User: How can a binder cover an oily, aromatic patch while satisfying the charges and backbone groups around it? My target is a bacterial YdhG-like domain-containing protein, and I have a helical minibinder.

Target: MVQSKAKTIPSYLKEITPQNKKLIQEVREVILKNIDPLFEENMNWGMISYEIPLKIYPDTYNKKPLMYMALAAQKNNISLYLMCTYQNEKLNDQLLKGFDNIDKKPNMGKSCIRFKQTEDIPLKVIGKIIKKITLKKFIKNFEEAISSKIRNCD

Starting binder: SEEALKRLVEFLKQFFPKEDIDMAVDMYKKGELTEEQRRIFELLLELAKDDPQDAKAPIINIFFVLMKKVKKSIEEAKQ

In silico complex, binder last:
């Protein structure tokens, strides 16, 4: 498992295959169209990261921005990391319904959607889910969502 | 498990300072974390047990929460 060392999105896009670049750009377009514009798109964590600017939420660990979602080309797939569906069962259910509506079986990890073609994921539904969580709403609920997870993990 | 801890540490080293990872692990092993901090650490172990890449975003964000709480506890103990 090798993380990209690229420090900018243009440099990252040069590292990946033309096919993966196309897929990444299609998903980026959906994200940027729907995401609260207060989030910033940066290269961080070896991924294209959609994060809260430190000037808005400075109470972070090691002065690193808190991440809302991320997009990365992996060895065998593209991974879209969605904190909102990890943290919210209703949004996760909406995502799963989106897969049913396009007659595709989800390929999902604990917090990510894996795909090799954009036709295999419900991009329109993903855009709607992204739009539901404003930056302010994400901040409000972030630590409570984690607290809920530790109460139910055992 | 010891395997999950190894996977978690190797994953975290890619993104976070070694000294902070070592401190959190040492405190966990010595029973020095608060009950809440311990449960957060165990959530990280659960997320990392198979393939931490599947849970990359939550592992990063949850480690943020853990370290904020640990460092706050240490700072409060100095007062």
């Amino acid at each position: 498992m090798v993380q990209s060392k690229a420090k900018t999105i243009p440099s990252y896009l040069k590292e990946i295959t033309p096919q993966n670049k196309k897929l990444i750009q299609e998903v980026r377009e959906v994200i940027l169209k729907n995401i609260d514009p207060l989030f910033e798109e940066n290269m961080n964590w070896g991924m294209i990261s959609y994060e809260i600017p430190l000037k808005i939420y400075p109470d972070t660990y090691n002065k690193k921005p808190l991440m809302y979602m991320a997009l990365a080309a992996q060895k065998n797939n593209i991974s879209l990391y969605l904190m909102c569906t990890y943290q919210n069962e209703k949004l996760n259910d909406q995502l799963l319904k989106g897969f049913d509506n396009i007659d595709k079986k989800p390929n999902m990890g604990k917090s990510c959607i894996r795909f090799k073609q954009t036709e295999d994921i419900p991009l329109k539904v993903i855009g709607k889910i992204i739009k539901k969580i404003t930056l302010k709403k994400f901040i409000k609920n972030f630590e409570e969502a984690i607290s809920s997870k530790i109460r139910n993990c055992d | 498990s010891e395997e999950a801890l190894k996977r978690l540490v190797e994953f975290l080293k890619q993104f976070f300072p070694k000294e902070d990872i070592d401190m959190a692990v040492d405190m966990y092993k010595k029973g020095e974390l608060t009950e809440e901090q311990r449960r957060i650490f165990e959530l990280l172990l659960e997320l990392a047990k198979d393939d931490p890449q599947d849970a990359k975003a939550p592992i990063i964000n949850i480690f943020f929460v853990l370290m904020k709480k640990v460092k706050k506890s240490i700072e409060e103990a100095k007062q």

Expert: The binder's fourth helix covers target W45, M67, Y81 and M83, while its third meets target Y86 and I150. All structures and outcomes here are computed, with no experimental confirmation. Each mutant is compared with the template, the best design so far.

User: What happens to binding if I introduce R to Y at position 39?

Expert: Predicted binding stays put. Tyrosine gives up the salt bridge to target D154 and only grazes I150, suggesting that bridge is dispensable.

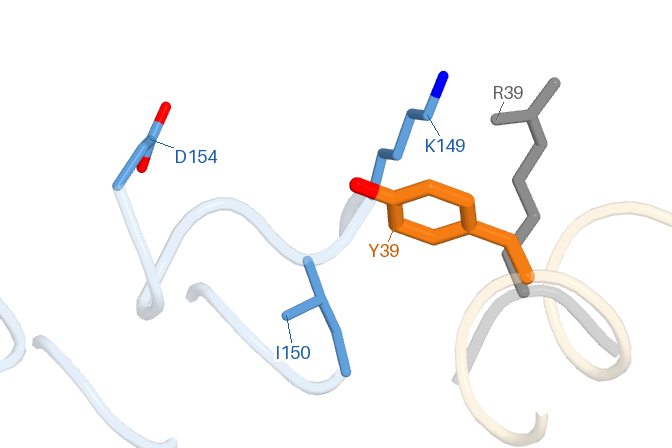
R to Y at position 39 near target I150 and D154, with the old side chain gray, the new one orange and target residues blue. Throughout, dashed lines are the polar contacts of just the one model drawn; the text goes by what most predictions agree on, which may be fewer bonds.

User: Explain what A to G at position 57 does.

Expert: It impairs predicted binding. This fourth-helix alanine rests against target Y81 and M83. Glycine leaves only glancing contact and may loosen the helix.

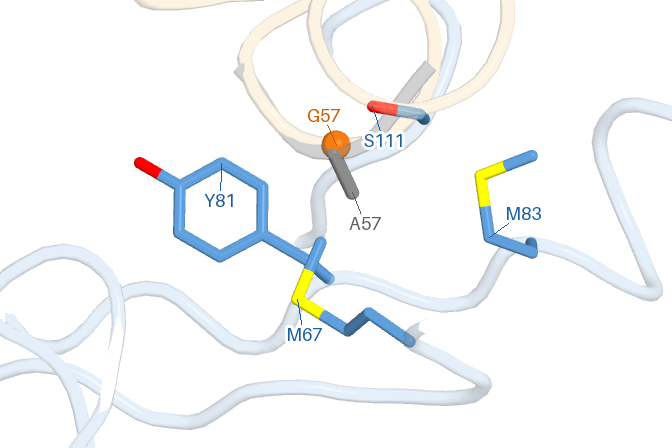
A to G at position 57, with target Y81 and M83.

User: Give a verdict on E to R at position 46 with K to F at position 49.

Expert: About the same, as modelled. Position 46 trades a backbone hydrogen bond with target K110 for packing against C153. Neither residue at 49 holds a contact.

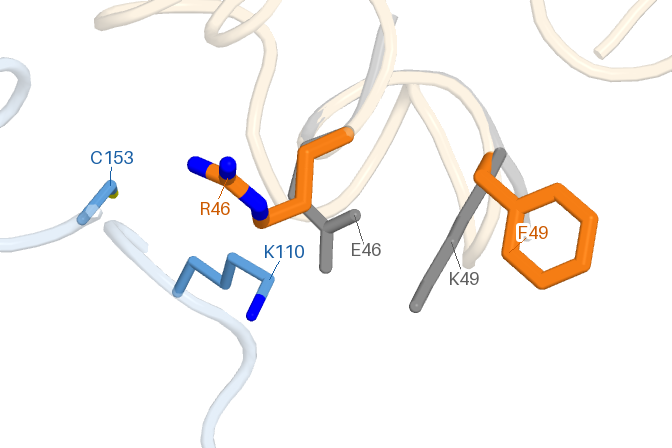
The mutations at 46 and 49, with target K110 and C153.

User: Does F to Y at position 64 with M to F at position 67 weaken or strengthen the grip?

Expert: It weakens the predicted grip. The tyrosine hydrogen-bonds to the backbone of target Y61 and K64, and the phenylalanine still meets Y61. However, binder Q53 and K56 each lose a hydrogen bond, so the added bulk may shift the helix.

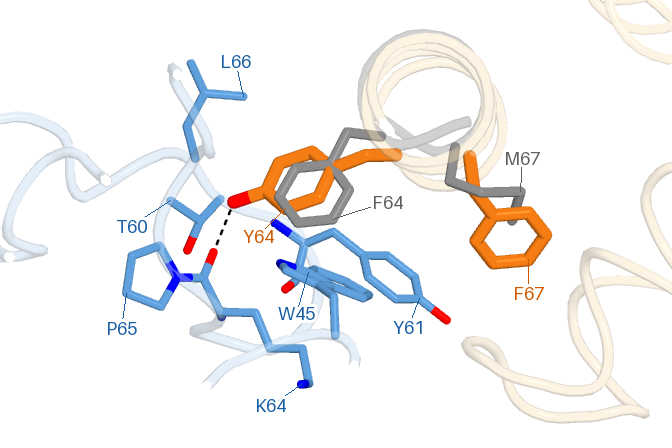
The mutations at 64 and 67, with target W45, Y61 and K64.

User: Categorise A to P at position 57.

Expert: Affinity-enhancing, by prediction. Proline keeps target Y81 and M83 and also reaches M67, probably filling this hydrophobic hollow better. This mutant becomes the template.

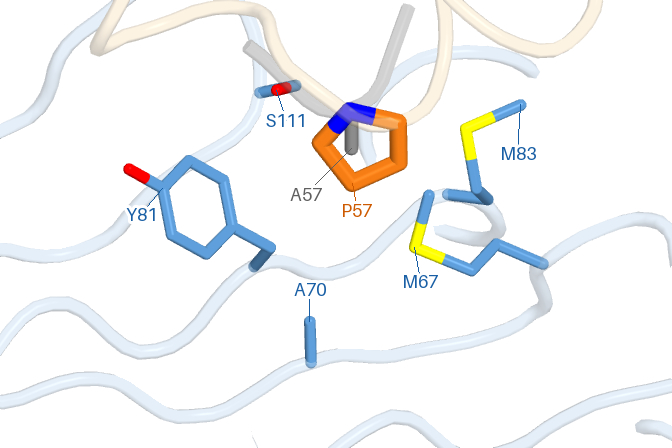
A to P at position 57, with target M67, Y81 and M83.

User: What if I introduce D to V at position 20 and L to F at position 47?

Expert: Predicted binding decreases. Valine cannot keep aspartate's hydrogen bond to target Y61, and binder F16 loses W45 and Y61. That may outweigh phenylalanine reaching target K110 as well as Y86, though neither mutation is isolated.

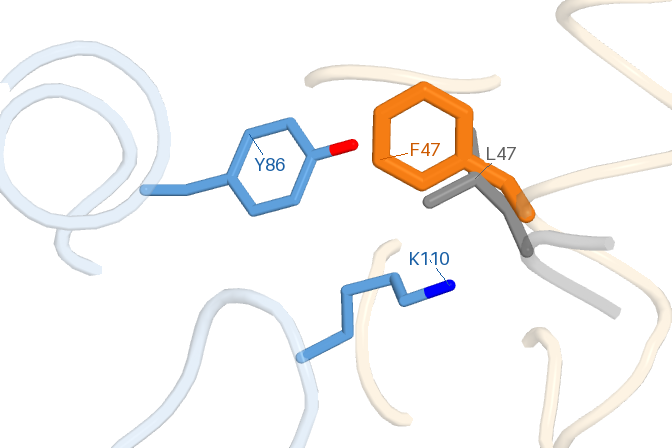
L to F at position 47, with target Y86 and K110.

User: Explain the effect of K to V at position 71.

Expert: It impairs modelled binding. Both residues merely brush target Y61, so the local contacts don't explain it. Binder Q53 and K56 lose hydrogen bonds farther away, and valine's poor helix propensity might contribute.

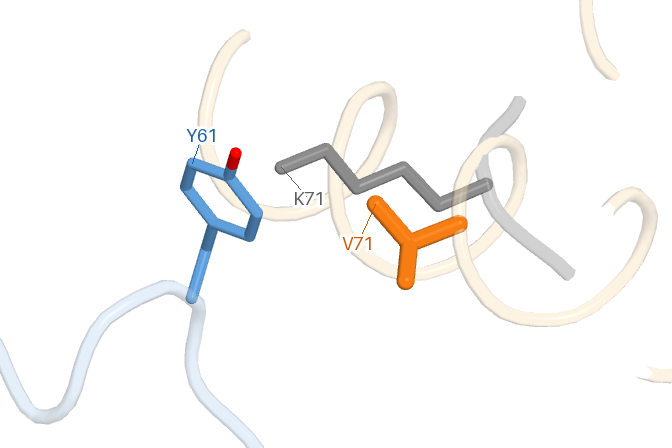
K to V at position 71, with target Y61.

User: Tighter, looser or the same with A to R at position 55?

Expert: Far looser, as computed. Alanine sits lightly by target S111, whereas arginine presses a positive charge against K110. Repulsion and crowding probably explain why binder E46 and D54 lose backbone hydrogen bonds to that loop.

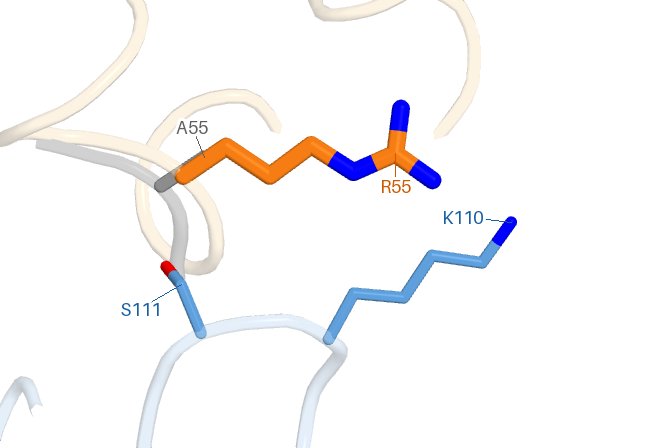
A to R at position 55, with target K110 and S111.

User: Does L to A at position 47 with F to W at position 64 weaken or strengthen the grip?

Expert: It greatly weakens the predicted grip. Alanine scarcely reaches target Y86, which leucine covered. Tryptophan keeps target Y61 and K64 but loses W45 and L66, suggesting a poor fit.

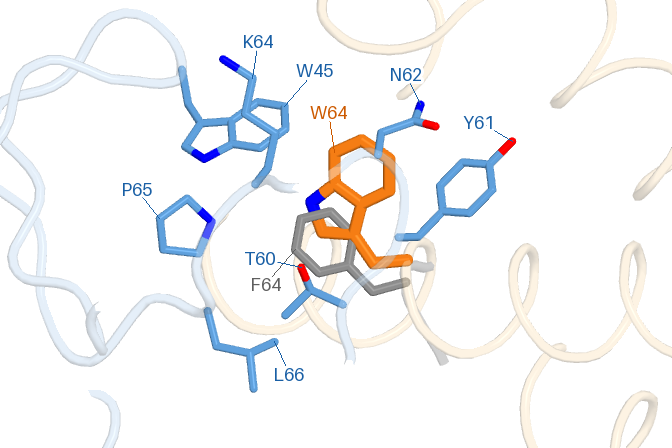
F to W at position 64, with target W45, Y61, K64 and L66.

User: Categorise E to M at position 36 with L to A at position 47.

Expert: Affinity-reducing in the model. Methionine meets target I150 as glutamate did, while alanine again gives up Y86. Both mutants with A47 fall, which suggests the leucine matters, though it never changes alone.

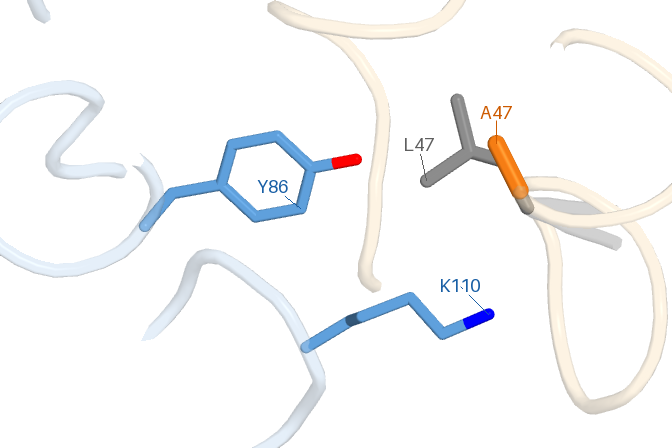
L to A at position 47, with target Y86 and K110.

User: What happens with Q to I at position 14 and D to L at position 54?

Expert: Predicted binding decreases sharply. Isoleucine still touches target Q3 but loses the hydrogen bond. Leucine keeps the backbone bonds to target S111 but forfeits the salt bridge to R114. These polar partners probably need polar side chains, though the blame cannot be divided.

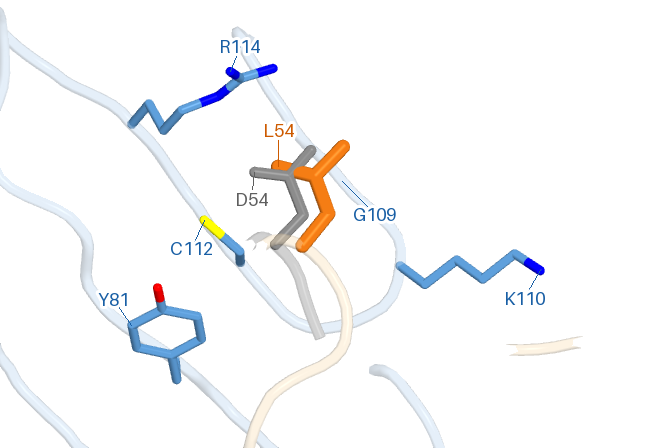
D to L at position 54, with target G109 and R114.

User: Explain what P to V at position 57 with I to R at position 60 does.

Expert: The pair enhances predicted binding. Valine keeps proline's contacts with target M67, Y81 and M83. Arginine lies along target W45 and M67, as isoleucine did, and adds a hydrogen bond to the P65 backbone. Either could help, and both enter the template.

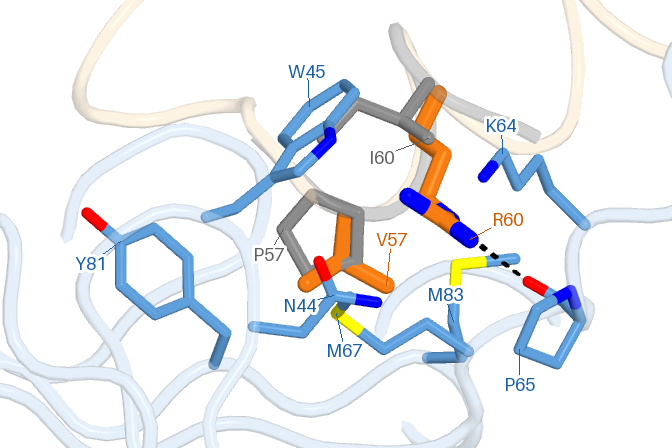
The mutations at 57 and 60, with target W45, P65, M67, Y81 and M83.

User: What is the verdict on K to Q at position 71?

Expert: About the same, by prediction. Glutamine settles against target Y61, which lysine only skims, so the charge seems unnecessary. Lysine stays.

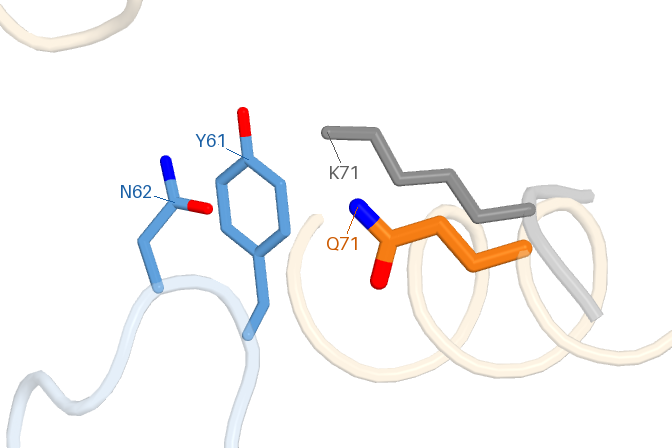
K to Q at position 71, with target Y61 and N62.

User: How does the grip respond to L to A at position 43 with K to R at position 49?

Expert: It is expected to weaken. Alanine loses leucine's contacts with target K149, I150 and C153, and binder R39 and I40 also leave I150. Position 49 has little contact either way, so the missing leucine is the likelier cause.

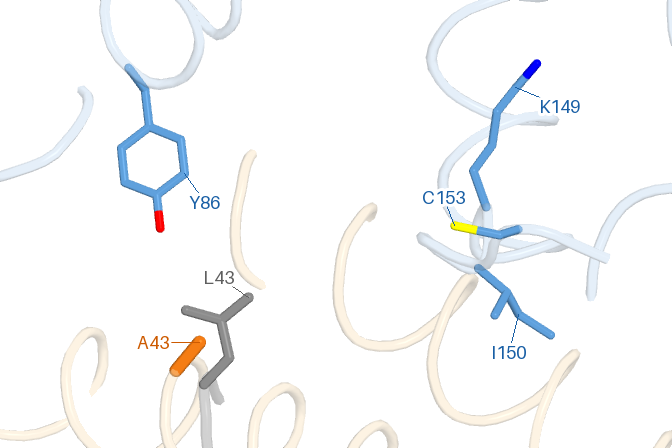
L to A at position 43, with target K149, I150 and C153.

User: Categorise R to I at position 60 with F to M at position 64.

Expert: Affinity-enhancing, as predicted. The restored isoleucine keeps target W45 and M67 without the P65 hydrogen bond. Methionine retains target Y61, K64 and L66 and adds W45 and T60, perhaps because it bends where a ring cannot. Both mutations enter the template.

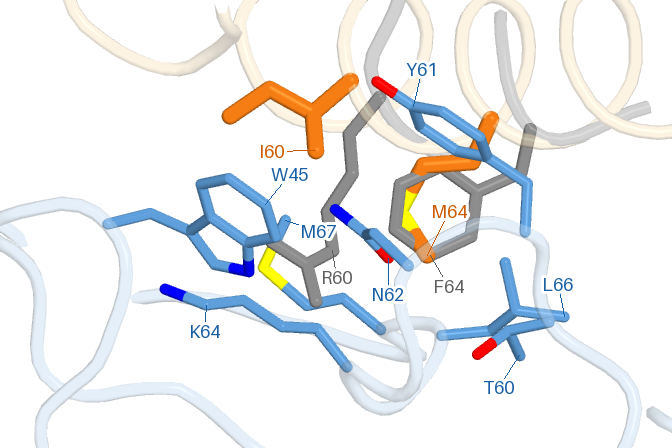
The mutations at 60 and 64, with target W45, T60, Y61, L66 and M67.

User: What happens if I introduce K to M at position 71?

Expert: Predicted binding stays put. Both long side chains lie against target Y61, and the template keeps lysine.

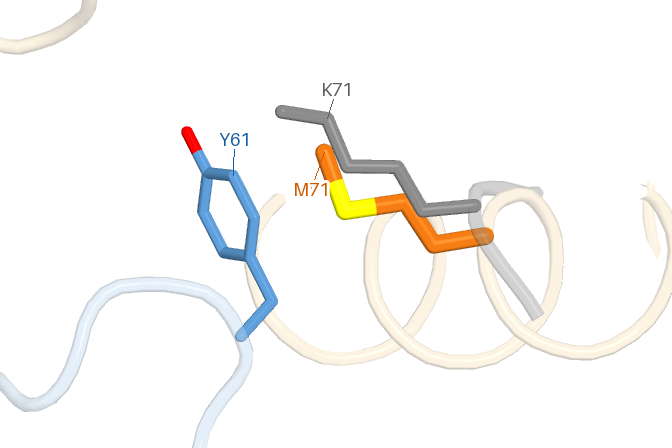
K to M at position 71, with target Y61.

User: Which design is best overall?

Expert: The one carrying A to V at position 57 and F to M at position 64. It is predicted to bind far better than the start, with a confidently modelled interface.

Final binder: SEEALKRLVEFLKQFFPKEDIDMAVDMYKKGELTEEQRRIFELLLELAKDDPQDAKVPIINIFMVLMKKVKKSIEEAKQ

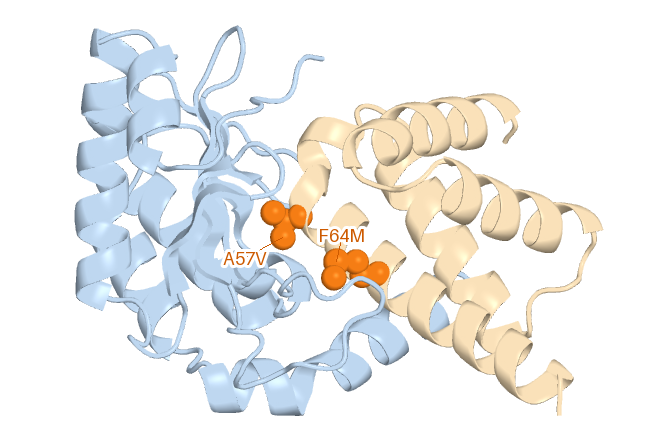
The final complex, with the target pale blue, the binder pale orange and side chains that differ from the start as orange spheres.

User: What does this target want from a binder?

Expert: The predictions favor a well-fitted hydrophobic face on the fourth helix: valine or proline at 57 against target M67, Y81 and M83, isoleucine at 60 against W45, and flexible methionine at 64 between W45, Y61 and L66. On the third helix, they favor leucines at 43 and 47, covering target I150 and Y86.

Around that core, they favor keeping binder Q14, D20 and D54 paired with target Q3, Y61 and R114, and a small residue at 55. Positions 39, 46 and 49 appear more tolerant, and 71 accepts long, unbranched side chains.

They disfavor glycine at 57, valine at 71 and especially arginine at 55, beside target K110. Larger rings at 64, trimmed leucines and oily replacements for those polar residues also look unfavorable, though that evidence comes from paired mutations.